# Designing a minibinder against a DUF2513 domain-containing protein

The target is a DUF2513 domain-containing protein from Hyphomicrobiales.

Target sequence: MSTMDYHYQTMGRILSYLVEAGLSRVDFGGGDAMDIMTHRIGDEDDVLKTFADVLHWLNDEGLIRVRSIQEFDGGYAFNGVQLTSKGIAIIQAKPKDPELGESIEKKLAEPGDTDAAIYTKIGAFVGGAIAAGIQTLAG

Starting binder sequence: QINPEEARELIKRFFKRFIEDFEKLIENLIEEFEKNSSFDPSSIVFAIRSFLYAFLKRLKRLIKRLLD

The predicted pose of the binder on its target:
Amino acid sequence: MSTMDYHYQTMGRILSYLVEAGLSRVDFGGGDAMDIMTHRIGDEDDVLKTFADVLHWLNDEGLIRVRSIQEFDGGYAFNGVQLTSKGIAIIQAKPKDPELGESIEKKLAEPGDTDAAIYTKIGAFVGGAIAAGIQTLAG
Amino acid sequence: QINPEEARELIKRFFKRFIEDFEKLIENLIEEFEKNSSFDPSSIVFAIRSFLYAFLKRLKRLIKRLLD
Repeated sequence: MSTMDYHYQTMGRILSYLVEAGLSRVDFGGGDAMDIMTHRIGDEDDVLKTFADVLHWLNDEGLIRVRSIQEFDGGYAFNGVQLTSKGIAIIQAKPKDPELGESIEKKLAEPGDTDAAIYTKIGAFVGGAIAAGIQTLAG
Repeated sequence: QINPEEARELIKRFFKRFIEDFEKLIENLIEEFEKNSSFDPSSIVFAIRSFLYAFLKRLKRLIKRLLD
């Protein structure tokens, strides 16, 4: 699995948590990273770094907003994480891949376990949507 | 191997760093709470727990290093 694919899977898993929360604000810490990332590459420090890198990227791209970020030796707390209007537009858009169904939001809301490959496809869709300029829908 | 003087210095640096990091965390959290009326007090508790989780992990590593 490539580094980018692992980042895409991580992104899909984070989005699953945020979709379940809807508009409610969510806190993420290092313990949550370990609980969410059940399919891991590297040691605990590697998992924690990847999880934070993806959260920072989602924030920098404007897909989430965060009230407070506290980073310290060995961990972090991302407080008050919430999907932005741009993030909502992307998860509600119709993906080309038929395995993702009508939208990322509906796919993640389906009962049952989501496969790691599906999380990876979700992350790739989000990355592609940003590159294609879906950002203008949030503006 | 770590001699007793080296061990004492590692422990002192470890706890000095912990105190400094904790003070900074508390200062940041108080600032965010005062500045943001919708900042939930439970987020303060969450951030402190996350910090303590990270601290305990690093303390375990220090203890293993000192016992080896």

Every structure here, and every gain, loss or tie, is computed rather than measured.

## 1. What do S42R and A54L do to the starting binder?

The design comes out behind in the prediction. Originally, binder Ser42 has no lasting target contact, while Ala54, also on helix 2, rests against target Phe72 and Gly74. Leucine may be too bulky there, but the variant cannot be placed reliably, and the two effects cannot be separated.

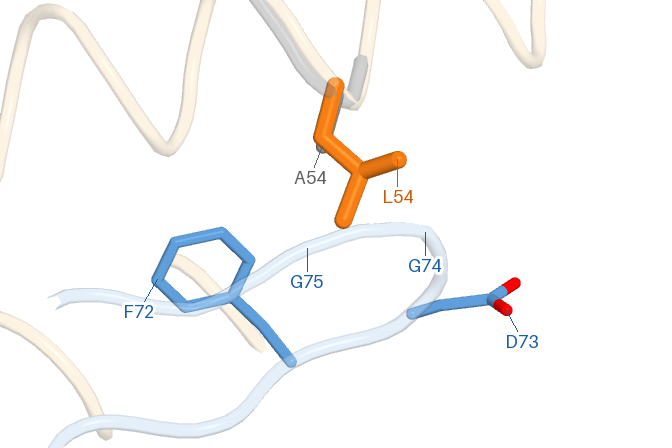
A54L overlaid on the earlier design's pose, with the old side chain gray, the new one orange, and target Phe72, Asp73, Gly74 and Gly75 blue. Throughout, dashed lines are the polar contacts of just the one model drawn; only those that persist from model to model count as bonds in the text.

## 2. How does A54L fare alongside S43D?

This pair is predicted to be deleterious. It puts a negative charge where binder Ser43 meets target Asn79, and again enlarges Ala54. No dependable model of the complex emerges to show which substitution is responsible, and the starting binder remains the current lead.

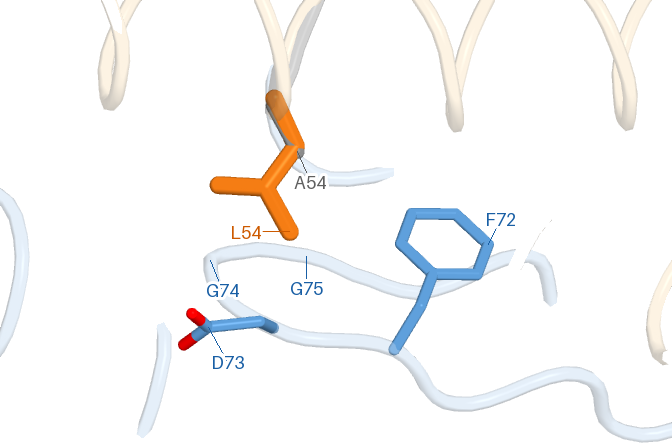
A54L superimposed on the earlier pose, beside target Phe72 through Gly75.

## 3. What happens with D21K and S50W?

The design falls far behind in the prediction. Binder Asp21 originally grazes target Asp73, and binder Ser50 lies just within reach of target Gly29, Phe72, Tyr76 and Ala77. Tryptophan plausibly overfills that space, although the variant's position is uncertain and the charge reversal could also matter.

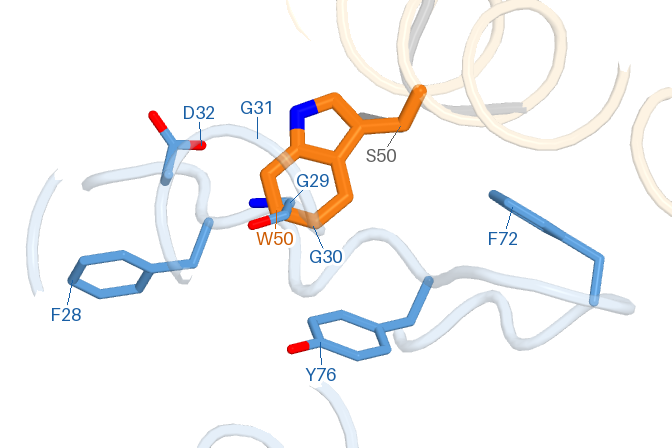
S50W laid onto the earlier pose, among target Phe28 through Asp32, Phe72 and Tyr76.

## 4. How does helix 1 respond to L25Y and L29D?

Together they are predicted to destabilize the complex greatly. Both binder leucines lie against target Gln70, and Leu25 also reaches target Phe72. A larger ring and a charged group may spoil this nonpolar face of the helix, but there is no trustworthy arrangement to inspect.

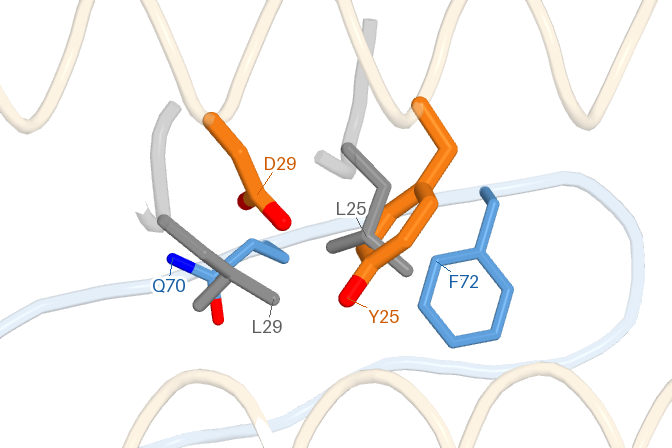
L25Y and L29D near target Gln70 and Phe72.

## 5. What does S43K do?

It comes out behind in the prediction. The lysine touches target Asn79 as the serine does, and binder Glu32 even gains hydrogen bonds to target Ser68 and Gln70. These contacts do not explain the setback.

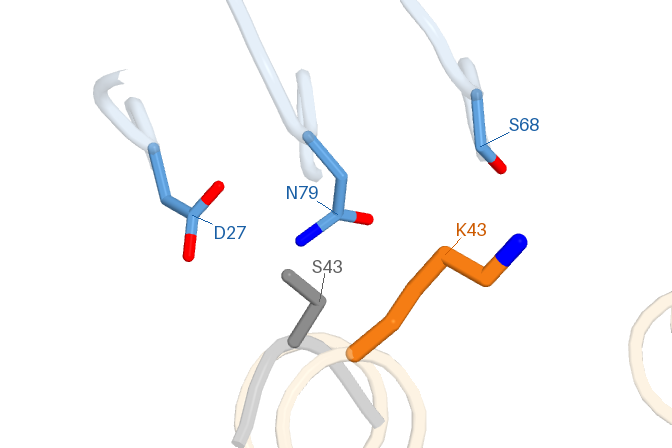
S43K with target Asp27, Ser68 and Asn79.

## 6. What is the effect of F51Q?

The substitution is predicted to be deleterious. In the current lead, binder Phe51 sits against target Phe72, whereas with glutamine the binder has no convincing placement. A polar amide is probably a poor replacement in a contact between aromatic rings.

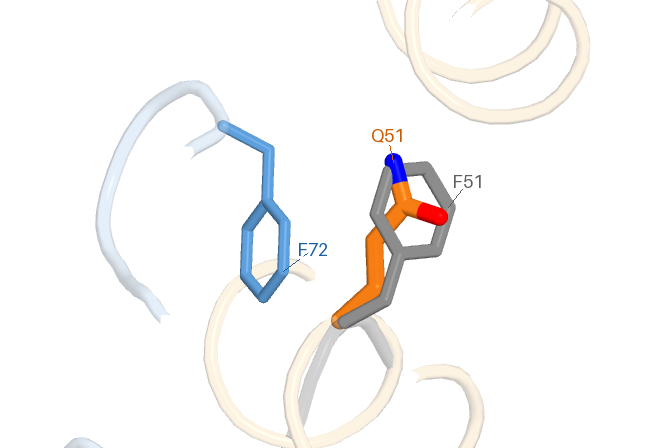
F51Q beside target Phe72.

## 7. Where do N36Y and F46E leave the design?

They leave it behind the current lead in the prediction. The binder's loop residue Asn36 has no persistent partner, but its Phe46 covers target Asp27, Phe28, Gly29 and Ala77. Glutamate would remove that ring and bring negative charge near target Asp27. This is a plausible cause, though the paired change and an unreliable model leave it open.

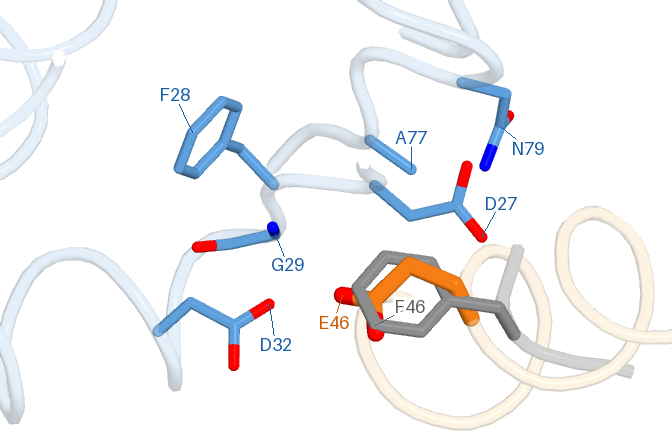
F46E with target Asp27, Phe28, Gly29, Asp32, Ala77 and Asn79.

## 8. What comes of N28Q with F39H?

The pair is predicted to be neutral and is not kept. Binder Asn28 hydrogen-bonds to target Gln70, while the longer glutamine leans on Gln70 and bonds to the backbone of target Ile69. The binder's His39 gives up the contact Phe39 has with target Ser68, and its Glu32 gains a hydrogen bond to target Gln70. These shifts may cancel.

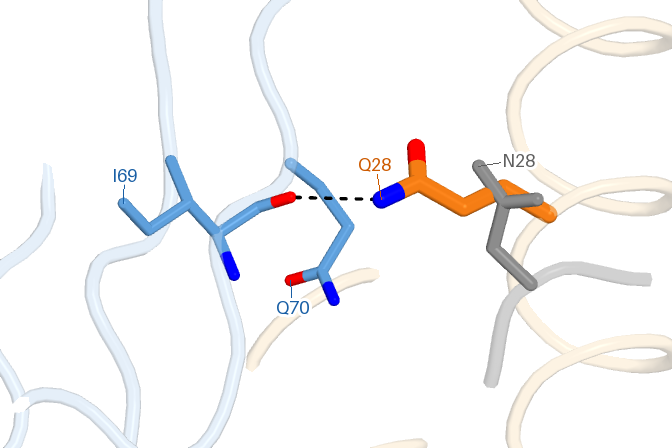
N28Q beside target Ile69 and Gln70.

## 9. How do S38E and K57R fare?

They come out ahead in the prediction, and this design becomes the current lead. Binder Arg57 keeps the lysine's salt bridges to target Glu44 and Asp45 and its hydrogen bond to the Gly74 backbone, while adding packing against target Glu44 and Leu48. Arginine's broad, flat end may suit this acidic patch by offering surface as well as charge.

In the binder's loop, Glu38 makes a backbone hydrogen bond to target Arg67, which Ser38 only brushes. Binder Arg17 loses its salt bridge to target Asp73. Either substitution could account for the gain.

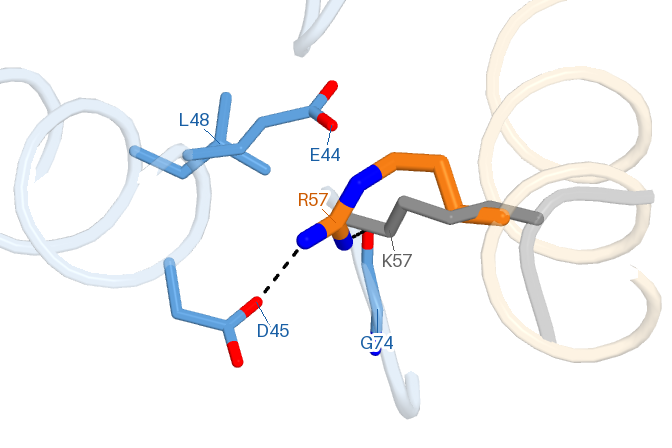
K57R with target Glu44, Asp45, Leu48 and Gly74.

## 10. What follows from N28V and F46H?

The pair is predicted to be strongly deleterious. Binder Val28 rests on target Gln70, which Asn28 only skims in the current lead. Binder His46 stays against target Asp27, Phe28 and Ala77 and hydrogen-bonds to Asp32, Asn79 and the Gly29 backbone.

Elsewhere, the binder gains contacts around target Phe72 and Asp73, but its Leu25 and Leu29 leave target Gln70, and its Ser43 leaves target Asn79. The new polar bonds apparently fail to repay the lost packing, though neither substitution is isolated.

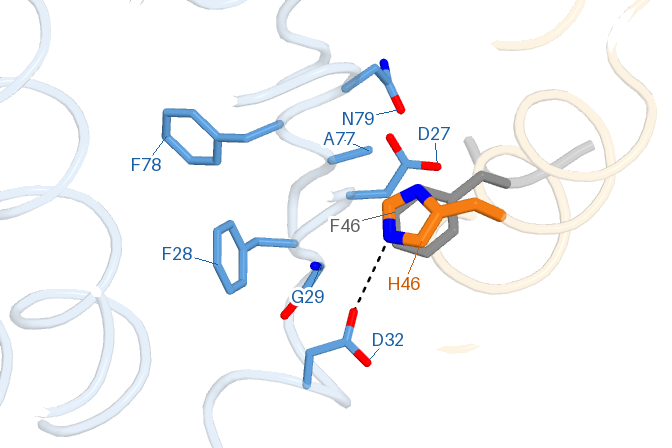
F46H among target residues including Asp27, Phe28, Gly29, Asp32, Ala77 and Asn79.

## 11. What if I2V accompanies A54L?

The design lands far behind in the prediction, with no reliable placement on the target. Binder Ile2 has no regular target contact to lose, so suspicion falls on replacing the alanine beside target Phe72 and Gly74. An effect of I2V cannot be excluded.

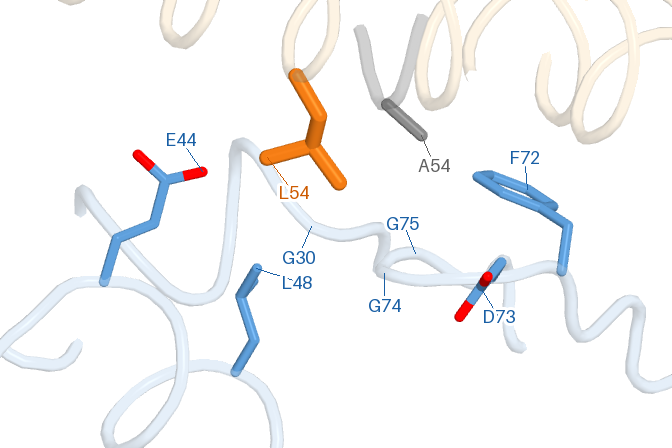
A54L with target Gly30, Glu44, Leu48 and Phe72 through Gly75.

## 12. How does F51D affect the complex?

It is predicted to destabilize the complex severely. Like glutamine, aspartate removes the binder's ring from target Phe72 and leaves the binding geometry unresolved. Both results suggest that this position needs a nonpolar surface, and burying a charge is generally costly.

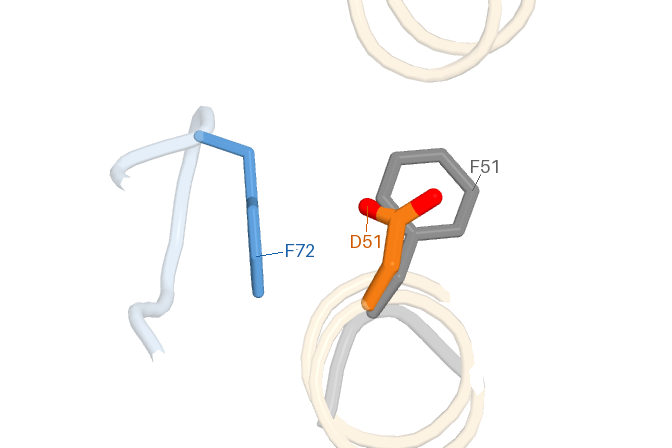
F51D next to target Phe72.

## 13. What do E32D and R58N change?

The prediction is about level, so the current lead stays. Binder Asn58 replaces the arginine's packing and salt bridge at target Asp73 with a hydrogen bond to that residue's backbone. Binder Arg17 takes over both lost interactions, which may compensate. Binder Asp32 hydrogen-bonds to target Gln70, which Glu32 hardly reaches, while binder Leu29 loses contact there.

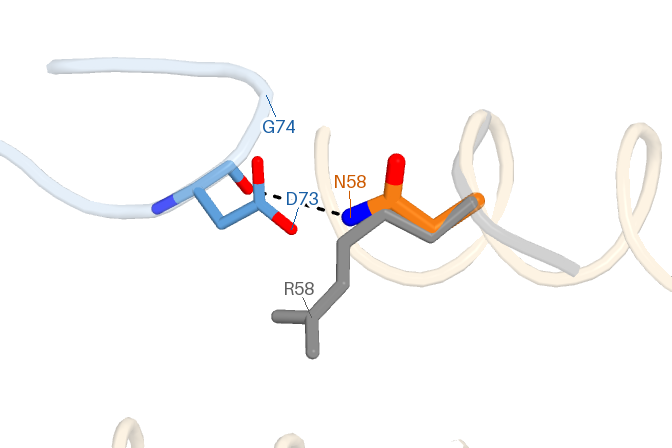
R58N beside target Asp73 and Gly74.

## 14. What does S43D do on its own?

It is predicted to be beneficial and joins the current lead. Binder Asp43 keeps the serine's packing against target Asn79, adds a backbone hydrogen bond with it, and forms a salt bridge to target Arg67. These gains seem to outweigh repulsion from nearby target Asp27.

The positive charge of Arg67 could also explain why lysine fares poorly in design 5. The loss in design 2 now points toward A54L, although the binder has changed since then.

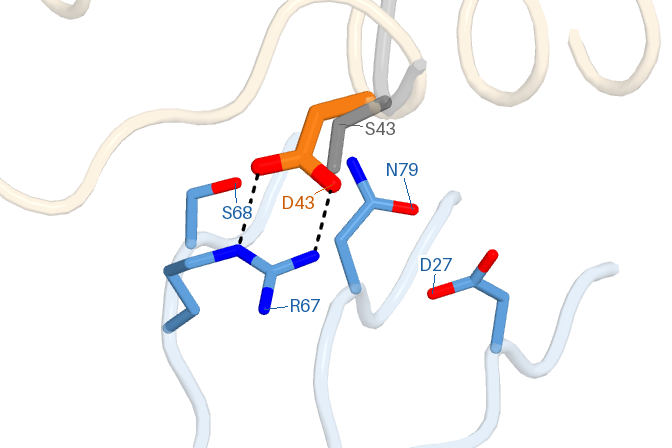
S43D with target Asp27, Arg67, Ser68 and Asn79.

## 15. How do A47T and S50A play out?

They are predicted to stabilize the complex, and both are carried forward. Binder Ala47 makes only glancing contacts, whereas Thr47 fits against target Gln70 and Ala77 and hydrogen-bonds to Asn79. Binder Ala50 settles onto target Ala77, which the serine merely grazes. The binder's Asn28 regains its hydrogen bond to target Gln70, and its Asp43 loses the backbone bond to target Asn79.

Threonine offers both a methyl and a hydroxyl, and alanine a compact nonpolar surface. Both may improve the fit to the target's strands, but their shares of the gain are unknown.

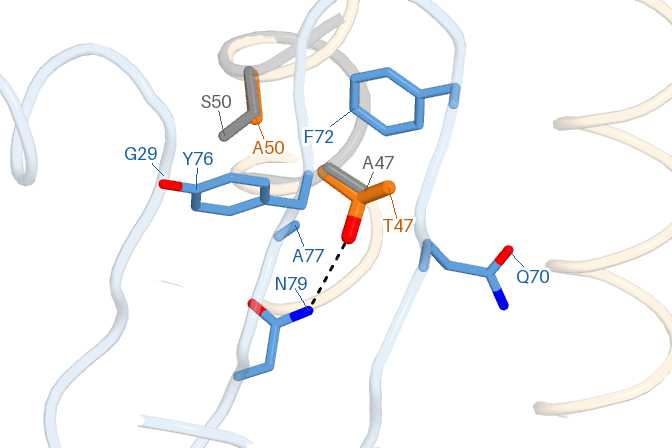
A47T and S50A with target Gly29, Gln70, Phe72, Tyr76, Ala77 and Asn79.

## 16. What results from D21A plus A54L?

This design comes out behind in the prediction. D21A removes a negative charge near target Asp73 and leaves no stable contact in its place. Binder Leu54 only brushes target Leu48 and Phe72 through Gly75, losing the alanine's close fit.

Some contacts appear elsewhere, but binder Leu25 and Asn28 lose their hold on target Gln70, and binder Asp43 loses a hydrogen bond to target Ser68. Any relief from repulsion seems too small to offset this.

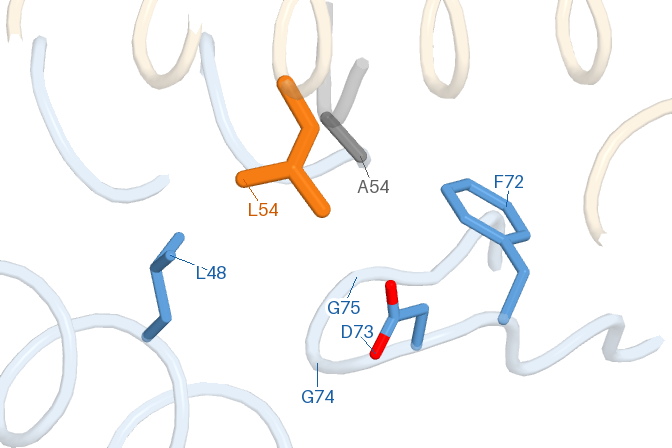
A54L near target Leu48 and Phe72 through Gly75.

## 17. What happens with Q1S?

It is predicted to be neutral and is not adopted. Neither glutamine nor serine at the binder's N-terminus engages the target consistently, which fits the lack of effect.

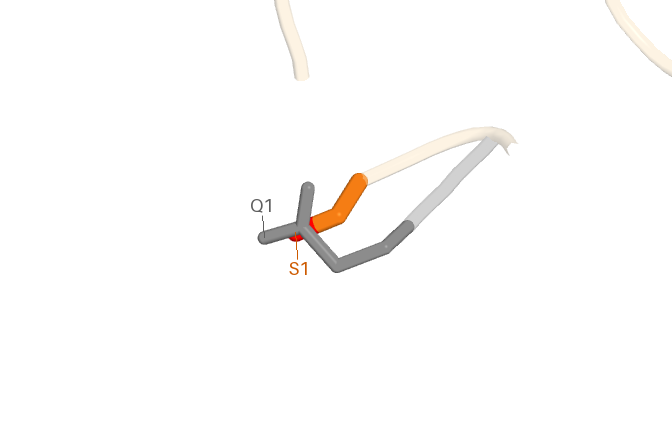
Q1S, with no target residue near enough to draw.

## 18. How does E9Q combine with A54L?

The combination is predicted to be highly deleterious. Binder position 9 has no sustained target contact with either residue. Binder Leu54 still meets target Phe72 and Gly74, but hydrogen bonds from binder Asn28 to target Gln70 and from binder Tyr53 to target Glu44 disappear, as does the packing of binder Leu25 on Gln70. Despite new contacts by binder Glu32 and Arg58, the helices may sit less well.

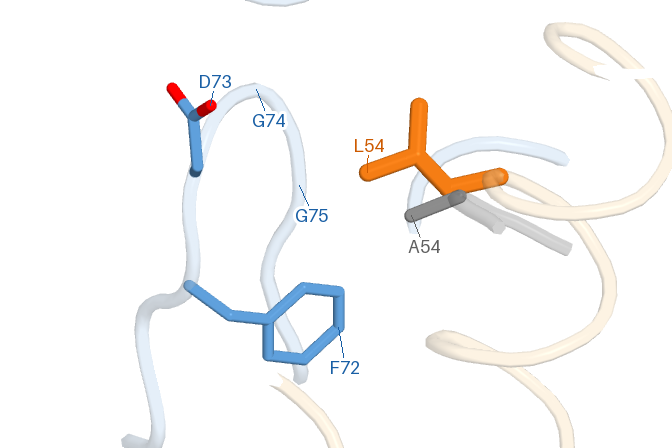
A54L beside target Phe72, Asp73, Gly74 and Gly75.

## 19. What does A54L do by itself?

It comes out far behind in the prediction. Leucine keeps the alanine's contacts with target Phe72 and Gly74, and binder Glu32 and Arg61 gain contacts with target Ser68 and Glu44, respectively. However, binder Asn28 and Tyr53 again lose their hydrogen bonds, and binder Arg57 comes off target Leu48.

Here the loss belongs to A54L alone. Every design containing it trails the lead it is made from, suggesting that extra bulk against this target loop disturbs the wider interface.

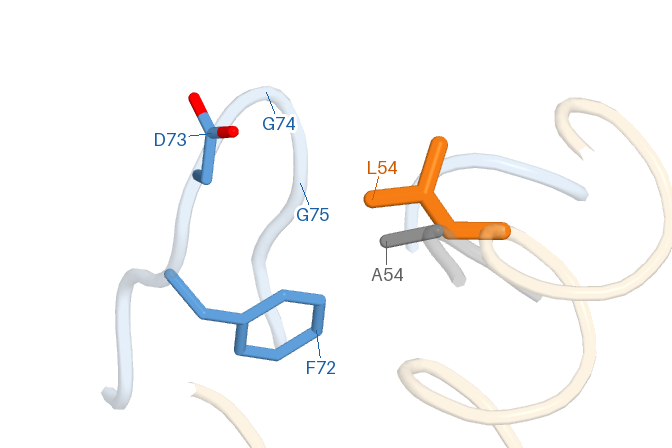
A54L alone, with target Phe72 through Gly75.

## Which design is best overall?

Design 15, carrying S38E, S43D, A47T, S50A and K57R, comes out far ahead of the starting binder in the prediction, and its interface is modelled with confidence.

Final binder sequence: QINPEEARELIKRFFKRFIEDFEKLIENLIEEFEKNSEFDPSDIVFTIRAFLYAFLRRLKRLIKRLLD

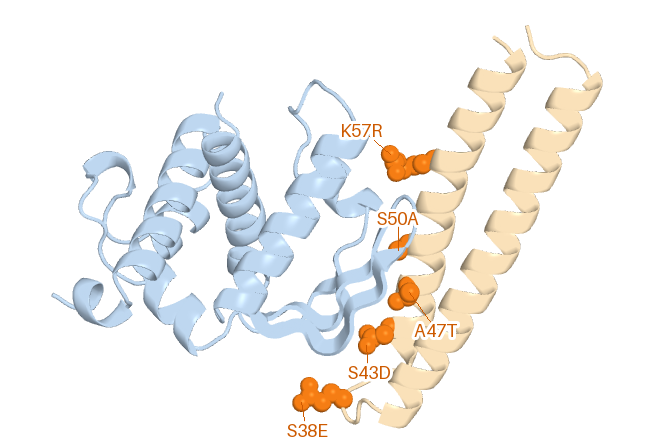
The final complex, with the target pale blue, the binder pale orange, and side chains that differ from the start as orange spheres.

## What does this target want from a binder?

The predictions favor an interface carried mainly by binder helix 2, with aromatic rings around small residues. Binder Phe46 covers the target's Phe28 and Ala77 region, Phe51 meets target Phe72, and Tyr53 lies over target Gly30 and Gly31. Between them, binder Thr47, Ala50 and Ala54 appear to allow a close approach. On helix 1, Leu25 and Leu29 supply nonpolar surface against target Gln70.

Around this core, the predictions favor complementary charge: aspartate at binder position 43 for target Arg67, and arginines at 57 and 61 for the target's Glu44 and Asp45 patch. The support for Arg57 is shared with Glu38, and that for Thr47 with Ala50. Binder positions 1, 28, 32, 39 and 58 tolerate at least some change.

The predictions argue against leucine at 54, lysine at 43, and glutamine or aspartate at 51. Less directly, from paired substitutions, they also discourage tryptophan at 50, polar replacements for Phe46, and giving up the leucines at 25 and 29.